# A minibinder against a polymerase/histidinol phosphatase domain protein

The target was a polymerase/histidinol phosphatase N-terminal domain-containing protein from Gammaproteobacteria, possibly a single domain of it. Its site consisted mostly of loops, with histidines and acidic residues alongside basic and hydrophobic patches.

Target sequence: MNRYWSGFDLHSHSTCSDGKLTPSELVALAAKQGVHTLALTDHDTVSGIEEAQKAALVEGINLIAGVEISTTWSKQNIHIVGLNLDIHQPDLLEGLAIQQHSRLQRAQLIAERLSGLGVEQLFEKAAQQANGGEIGRPHFAAVLVAEGLVDHPQEAFKKYLGAGKKGDVKSFWPEIEQAVQWIHAAGGQAVLAHPLHYKMTNMKRRALLKAFKTCGGDAMEVVSGMQSHDQTHYMAQLAKEYDLKASSGSDFHFVTQWQLPGKFSALPETVAPVWLDWQEH

Starting binder, 94 residues: SREEEIARLFFFWLRNGRDKELLKLIRKAVERSDLSEEKKKEIMEDIGEIRRDFYENALPGEMPHMGELLVSVFLGYGASEALEELVEELIERL

Backbone model:
Amino acid sequence: MNRYWSGFDLHSHSTCSDGKLTPSELVALAAKQGVHTLALTDHDTVSGIEEAQKAALVEGINLIAGVEISTTWSKQNIHIVGLNLDIHQPDLLEGLAIQQHSRLQRAQLIAERLSGLGVEQLFEKAAQQANGGEIGRPHFAAVLVAEGLVDHPQEAFKKYLGAGKKGDVKSFWPEIEQAVQWIHAAGGQAVLAHPLHYKMTNMKRRALLKAFKTCGGDAMEVVSGMQSHDQTHYMAQLAKEYDLKASSGSDFHFVTQWQLPGKFSALPETVAPVWLDWQEH
Amino acid sequence: SREEEIARLFFFWLRNGRDKELLKLIRKAVERSDLSEEKKKEIMEDIGEIRRDFYENALPGEMPHMGELLVSVFLGYGASEALEELVEELIERL
Repeated sequence: MNRYWSGFDLHSHSTCSDGKLTPSELVALAAKQGVHTLALTDHDTVSGIEEAQKAALVEGINLIAGVEISTTWSKQNIHIVGLNLDIHQPDLLEGLAIQQHSRLQRAQLIAERLSGLGVEQLFEKAAQQANGGEIGRPHFAAVLVAEGLVDHPQEAFKKYLGAGKKGDVKSFWPEIEQAVQWIHAAGGQAVLAHPLHYKMTNMKRRALLKAFKTCGGDAMEVVSGMQSHDQTHYMAQLAKEYDLKASSGSDFHFVTQWQLPGKFSALPETVAPVWLDWQEH
Repeated sequence: SREEEIARLFFFWLRNGRDKELLKLIRKAVERSDLSEEKKKEIMEDIGEIRRDFYENALPGEMPHMGELLVSVFLGYGASEALEELVEELIERL
């Protein structure tokens, strides 16, 4: 009964990707909110897991070693969460290194394409804006504002960085099957993240779920954040239809009045939770 | 800052599957503003372009900045009053 409650938060982010709290701060906050099992699922990295595990020991909660892997399916960006990973498994680590290199290559190419703007050391300045984080188009936008080429960040996207513009460099993500393979090689379970967040028809979403199950996917997120009861019911029906286990998480990035670890509805009783066969403390 | 707070609110709405509802509320706030009809059209076009771009091309780490760009559109057109009215409605609907 209570195992369907939000005491399992299996989707969260730290400063190791695009969250605002360090892994230690995130774990401490989750414990304060009553989360007893937290997965740290930073984008394309496991670098925060060791710090989070140490913090979880201090706080007396379980830390699930996770990741959120960037993929492409049918020309759309799709995220696959891995849970219960051996974070030292070589195939996983090589795959994550490929993901990190791909992000770096994109940033370098953006700087190359925008070299005609006359900003000296554009790539290096964008890297400074990222402040040790991963370099993306918002960091280039910040440089263009600081150099006076545009007045506001949205103008940088409108003129230079948005779709179809000179600095528009496409992602080079693997297909969903590859992410499932990396996760399974690490002994983990593969979860399709937040299916309602993707901009697609219900027909295309069903095709995605079928493709994900066919390539070995284990579960889907039935609850993601402050989702409505109708949305959760629909996701639960899809999980049953495609024989996928159900996961849940906050998709936490930063503290607001509306976003906290564990702050989301329990899974419906009609689904099989992804944690059903996990060992509990 | 207030701008960061608003950007976080927008991001929360985007990540909770309420993107279409957010777009409708943005359109309502813009339509009720004192801006010229030309500026109202330009704001909605810019917001639409940002939305399409981010869903199609954004890296995961870029997604939180979508909220900041939406705020930037309002401020760039001098629409801070419309932005604040929108924020009040978004909070009311949480």

The binder's first helix lay against target Phe254 and Trp258, while its third and fourth helices covered target Arg137, Pro138 and Phe157. All structures and binding outcomes here were computed, not measured.

## Helix 1, helix 3 and the adjoining loops

The first mutant, p.Arg8Gln with p.Gly17Lys and p.Leu59Ile, ranked higher than the start. In the loop after helix 1, Lys17 rested against target Leu196, where glycine had offered no side chain. Gln8 stayed on target Phe254, and Ile59 on target Arg106 and Trp173. The added packing may have helped, but no replacement was tested alone. All three were carried forward.

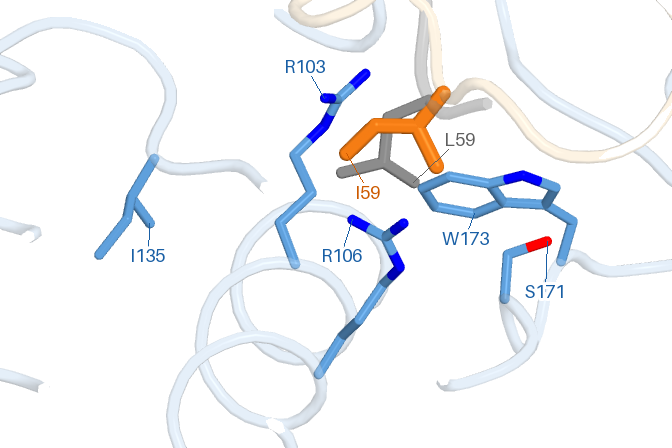
The p.Leu59Ile replacement near target Arg106 and Trp173, with the old side chain gray, the new one orange and target residues blue. Only one of the repeated predictions is pictured each time, with dashes for its possible hydrogen bonds; the text counts only contacts that most of the models share.

Combining p.Asp53Trp and p.Ala58Glu had a negative predicted effect relative to the best design so far. On helix 3, Trp53 spread over target Phe157 and Lys158 but gave up the aspartate's salt bridge to target Arg137. Loop residue Glu58 hydrogen-bonded to target Asn77 and His197. The new contacts may not have repaid the lost charge pair.

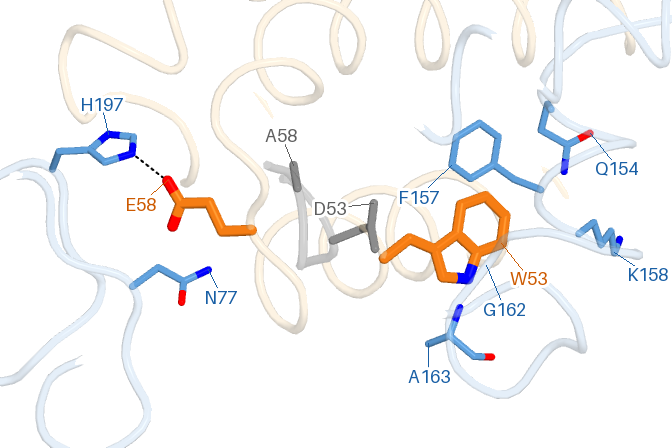
Replacements p.Asp53Trp and p.Ala58Glu with target Asn77, Phe157, Lys158 and His197.

Paired instead with p.Arg15Ser, p.Asp53Trp scored far below the best design so far. Arg15 on helix 1 had lain along target His197 and formed a salt bridge with target Asp251, whereas the short serine only grazed the histidine. With the bridge to target Arg137 also gone, lost charge pairing was a likely cause.

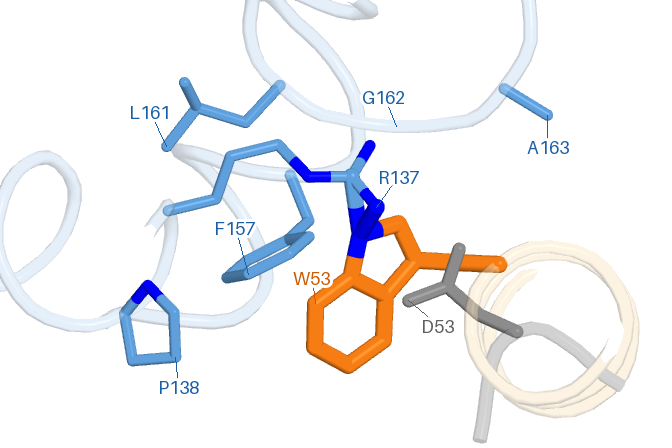
The p.Asp53Trp replacement beside target Arg137, Pro138 and Phe157.

## Helices 3 and 4 and the binder's periphery

The mutant carrying p.Ile59Tyr and p.Leu69Val ranked lower. Tyr59 kept the loop's contacts and added target Arg103 and Ser171, while on helix 4 the smaller Val69 exchanged target Pro153 for Gln154. The shorter side chain may have fitted less well, though the contacts gave no clear explanation.

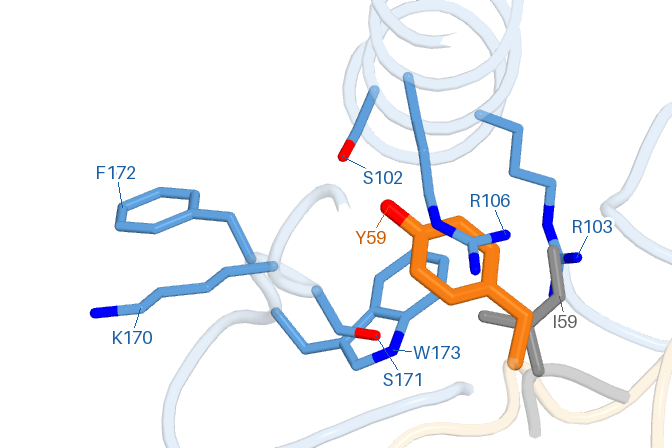
The p.Ile59Tyr replacement among target Arg103, Arg106, Ser171 and Trp173.

Together, p.Leu14Phe and p.Ser72Arg were predicted to impair binding. Position 14 had no lasting target contact with either side chain. On helix 4, Ser72 had nestled against target Gln154 and hydrogen-bonded to its backbone; Arg72 bonded to that residue only through its own backbone. This spot may suit a small side chain.

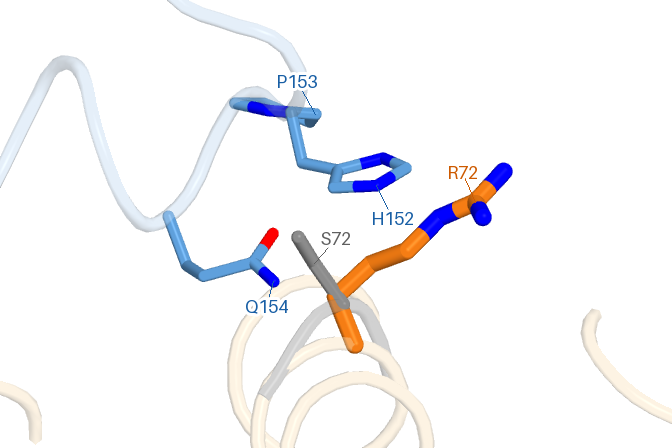
The p.Ser72Arg replacement next to target His152, Pro153 and Gln154.

With p.Arg51Gln and p.Leu94Ile, the ranking was essentially unchanged, and neither was kept. Gln51 removed a positive charge near target Lys199 without finding a partner, and the C-terminal Ile94 leaned on target Trp258 as leucine had. Relieving the apparent repulsion brought no evident gain in this pairing.

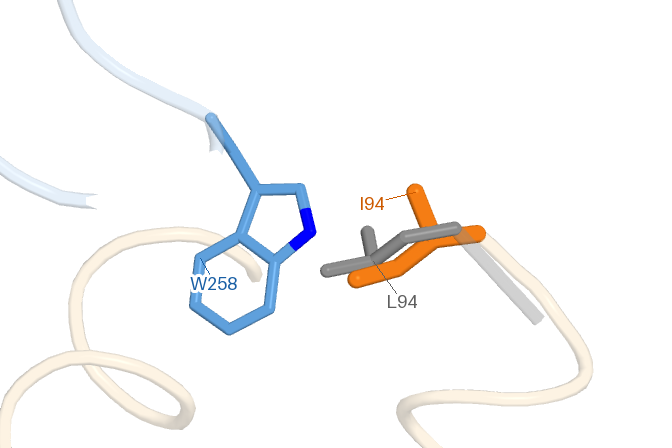
The p.Leu94Ile replacement beside target Trp258.

Two helix 3 replacements, p.Ile50Tyr and p.Arg51Lys, scored below the best design so far. Tyr50 hydrogen-bonded to target Gln154, which isoleucine had only brushed, and reached target Lys158; Lys51 had no stable partner. Binder Asp46 lost its hydrogen bond to that glutamine and binder Leu69 left target Pro153, so the ring may have unsettled its neighbors.

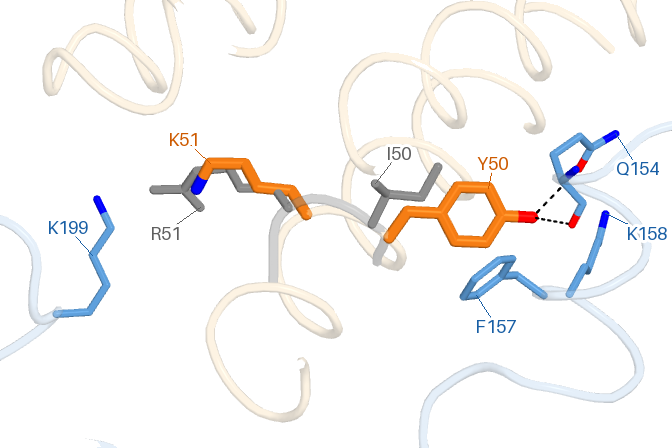
Replacements p.Ile50Tyr and p.Arg51Lys with target Gln154, Phe157, Lys158 and Lys199.

On helix 4, p.Met63Gln and p.His65Phe were predicted to improve binding. His65 had contacted target Pro138, and Phe65 extended this to target Ala141 and Pro153, a nonpolar patch suited to a phenyl ring. Gln63 largely gave up methionine's contact with target His79. Broader hydrophobic packing was a plausible reason, although the replacements were not separated. Both were retained.

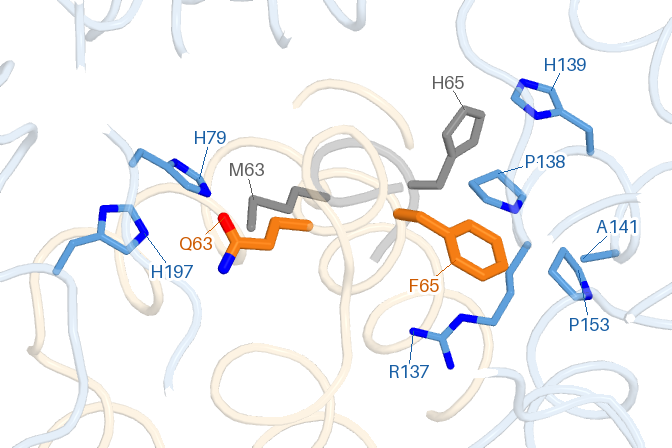
Replacements p.His65Phe and p.Met63Gln near target His79, Pro138, Ala141 and Pro153.

## Aromatic positions and their neighbors

The predicted effect of p.Leu9Lys with p.Phe12Pro was strongly negative. Leu9 and Phe12 had both lain against target Trp258, with Phe12 also meeting target Met226. This mutant could not be placed reliably, so its contacts were unknown. A charge on that hydrophobic face and a proline within helix 1 could each have been disruptive.

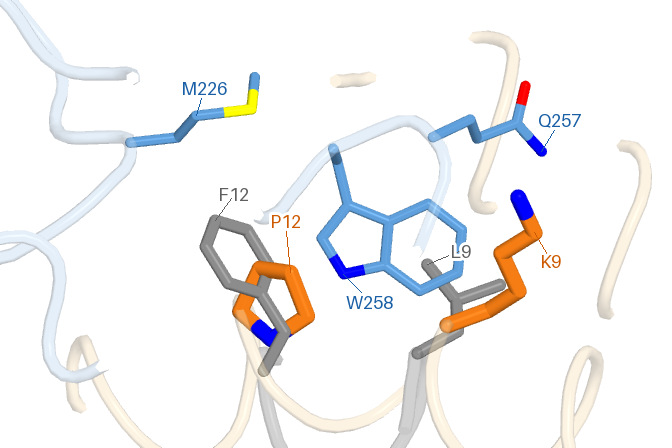
Replacements p.Phe12Pro and p.Leu9Lys, overlaid on the earlier design's pose, near target Met226 and Trp258.

Introducing p.Phe54Val and p.Tyr77Pro gave a mutant that ranked far lower. Position 54 had no persistent target contact before or after, and Pro77 lost only a glancing one with target Lys158. Those contacts explained little; proline in helix 4 or lost bulk in helix 3 may have disturbed the binder's own fold.

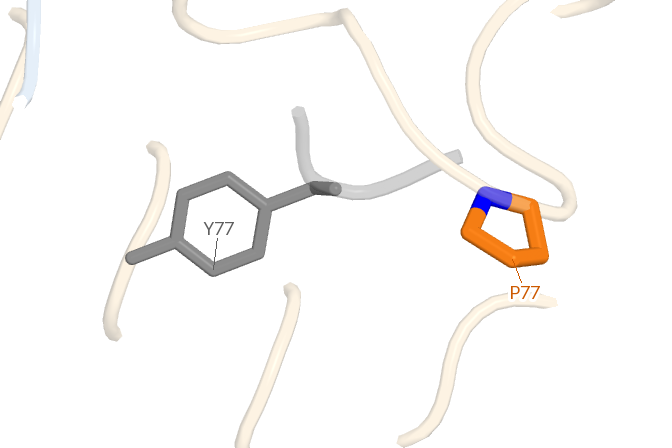
The p.Tyr77Pro replacement, with the old binder overlaid on the new pose and no target residue near enough to draw.

The pair p.Lys20Glu and p.Tyr55Phe scored above the best design so far. Lacking the hydroxyl, Phe55 kept tyrosine's contact with target Lys199 and added target His197. Binder position 20, on helix 2, still had no regular partner, while binder Glu4 gained a salt bridge to the target's own Lys20. Better ring seating or the altered charge may have contributed, and both replacements were carried forward.

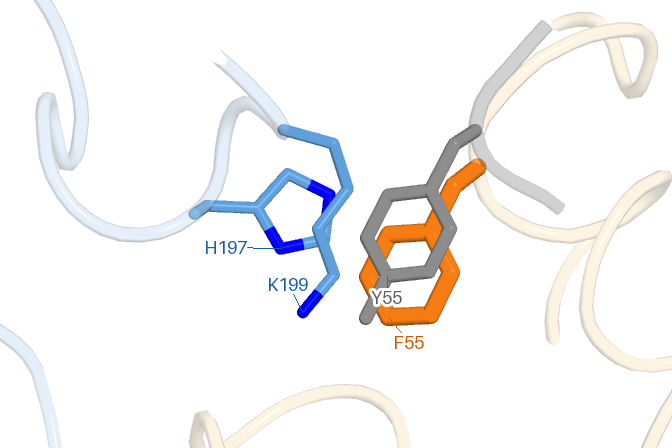
The p.Tyr55Phe replacement beside target His197 and Lys199.

A mutant with p.Lys17Glu, p.Phe55Trp and p.Pro60Lys ranked far lower. Glu17 traded a hydrogen bond to the backbone of target Ser224 for a salt bridge with target Arg205, and Trp55 added target Tyr198. Lys60 reached target His79 but lost proline's contacts with target Trp173 and Arg103. Binder Ile59 also left that tryptophan, suggesting that the rigid proline had organized the loop.

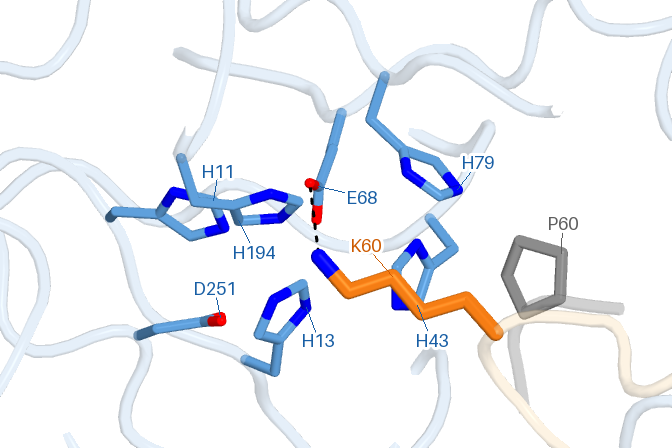
The p.Pro60Lys replacement among target His43, Glu68, His79 and Asp251.

In helix 3, p.Phe55Val and p.Asn57Leu were predicted to impair binding severely. Val55 still touched target Lys199 but no longer reached His197. Leu57 settled against target Ala163, its side chain unable to reproduce asparagine's hydrogen bond to target Asp168. Either loss could have mattered.

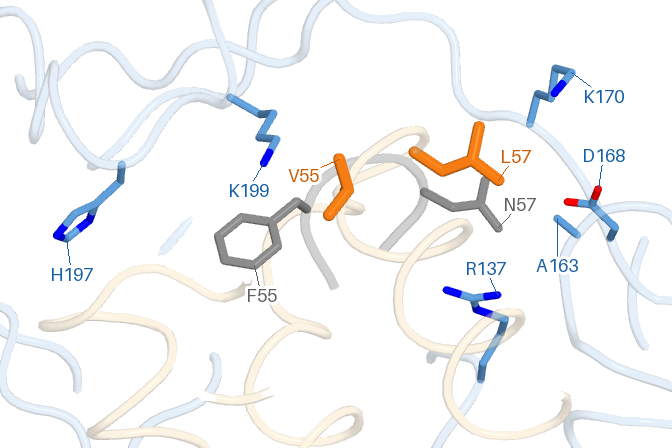
Replacements p.Asn57Leu and p.Phe55Val with target Ala163, Asp168, His197 and Lys199.

## Acidic side chains facing the target's basic residues

For p.Asp46Gly, p.Phe65Val and p.Leu94Phe together, the predicted effect was strongly negative. Gly46 lost the salt bridge to target Lys158, and glycine tends to destabilize helices. Val65 retained only Pro138 of the target's nonpolar patch, while Phe94 stayed on target Trp258. The first two replacements seemed the likelier causes.

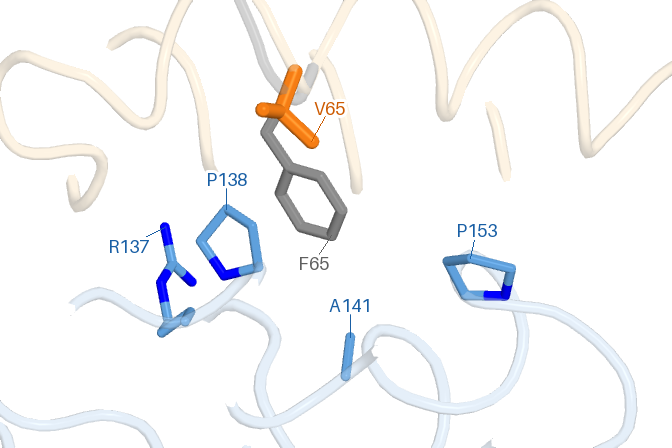
The p.Phe65Val replacement near target Pro138, Ala141 and Pro153.

The combination of p.Asp19Phe, p.Asp53Trp and p.Ser72Tyr scored far below the best design so far. Phe19 on helix 2 forfeited a salt bridge to target Lys199, and Trp53 the one to target Arg137. Tyr72 lay against target His152 and Pro153 without serine's hydrogen bonds. Aromatic bulk apparently substituted poorly for these polar interactions.

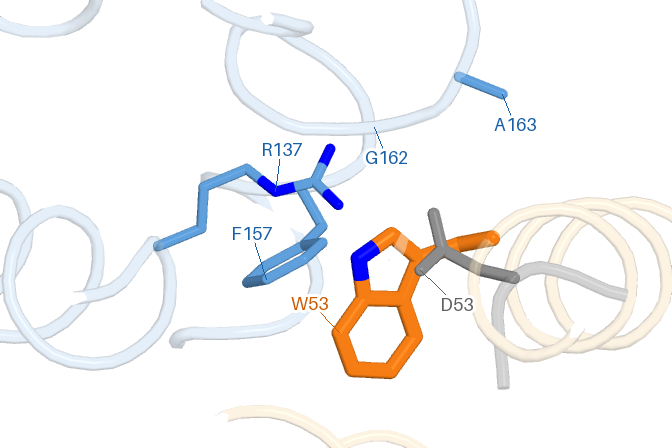
The p.Asp53Trp replacement with target Arg137, Phe157, Gly162 and Ala163.

With p.Phe11Leu and p.Glu62Lys, the mutant ranked far lower. Leu11 lost the ring's contacts with target His253 and Phe254. On helix 4, Glu62 had paired with target Arg106 and Arg137; Lys62 paired instead with target Glu68 and Asp251, and the binder shifted on the target. The charge reversal probably contributed to that movement, and the new salt bridges evidently did not compensate.

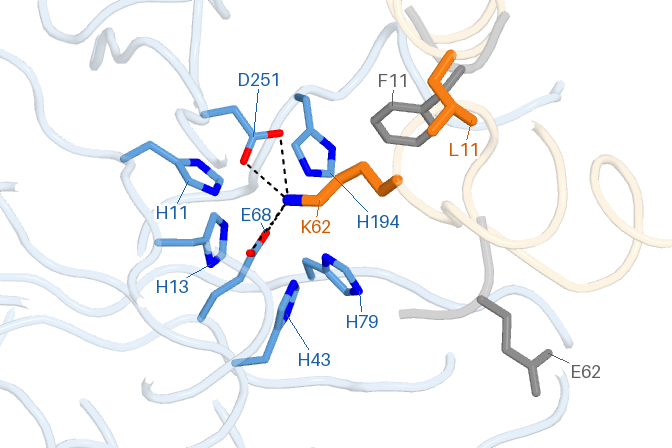
Replacements p.Glu62Lys and p.Phe11Leu, with the old binder overlaid on the new pose, and target Glu68, His194 and Asp251.

## The whole interface

The best design overall came from the p.Lys20Glu and p.Tyr55Phe step, and also carried p.Arg8Gln, p.Gly17Lys, p.Leu59Ile, p.Met63Gln and p.His65Phe. It ranked far higher than the start, with a confidently predicted interface.

Final sequence: SREEEIAQLFFFWLRNKRDEELLKLIRKAVERSDLSEEKKKEIMEDIGEIRRDFFENAIPGEQPFMGELLVSVFLGYGASEALEELVEELIERL

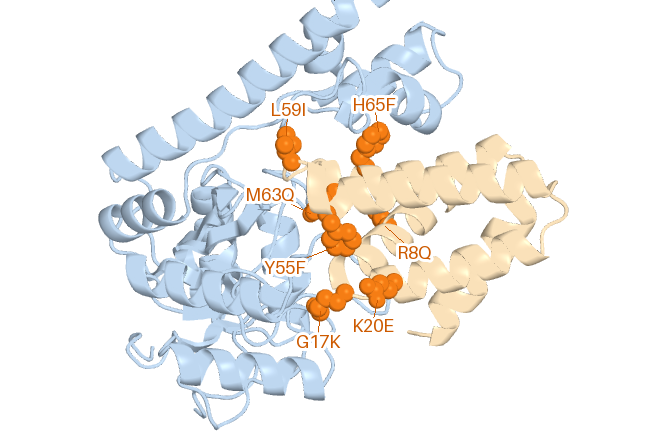
The final complex, with the target pale blue, the binder pale orange and side chains that differ from the start as orange spheres.

Because replacements always came in groups, each position's preference remained an inference. The predictions favored complementary charges: binder Arg15 against target Asp251, and binder Asp19, Asp46, Asp53 and Glu62 against the target's lysines and arginines. They also favored hydrophobic cover, with binder Leu9, Phe11 and Phe12 over the target's Phe254 and Trp258 region, Phe55 beside target His197, and Phe65 across target Pro138, Ala141 and Pro153. Binder Ile59 and Pro60 suited the loop at target Trp173, while Asn57 and Ser72 supplied compact hydrogen-bonding groups. The predictions disfavored new prolines within helices, smaller substitutes for the interface phenylalanines, charge reversal at binder position 62, and salt bridges traded for aromatic bulk.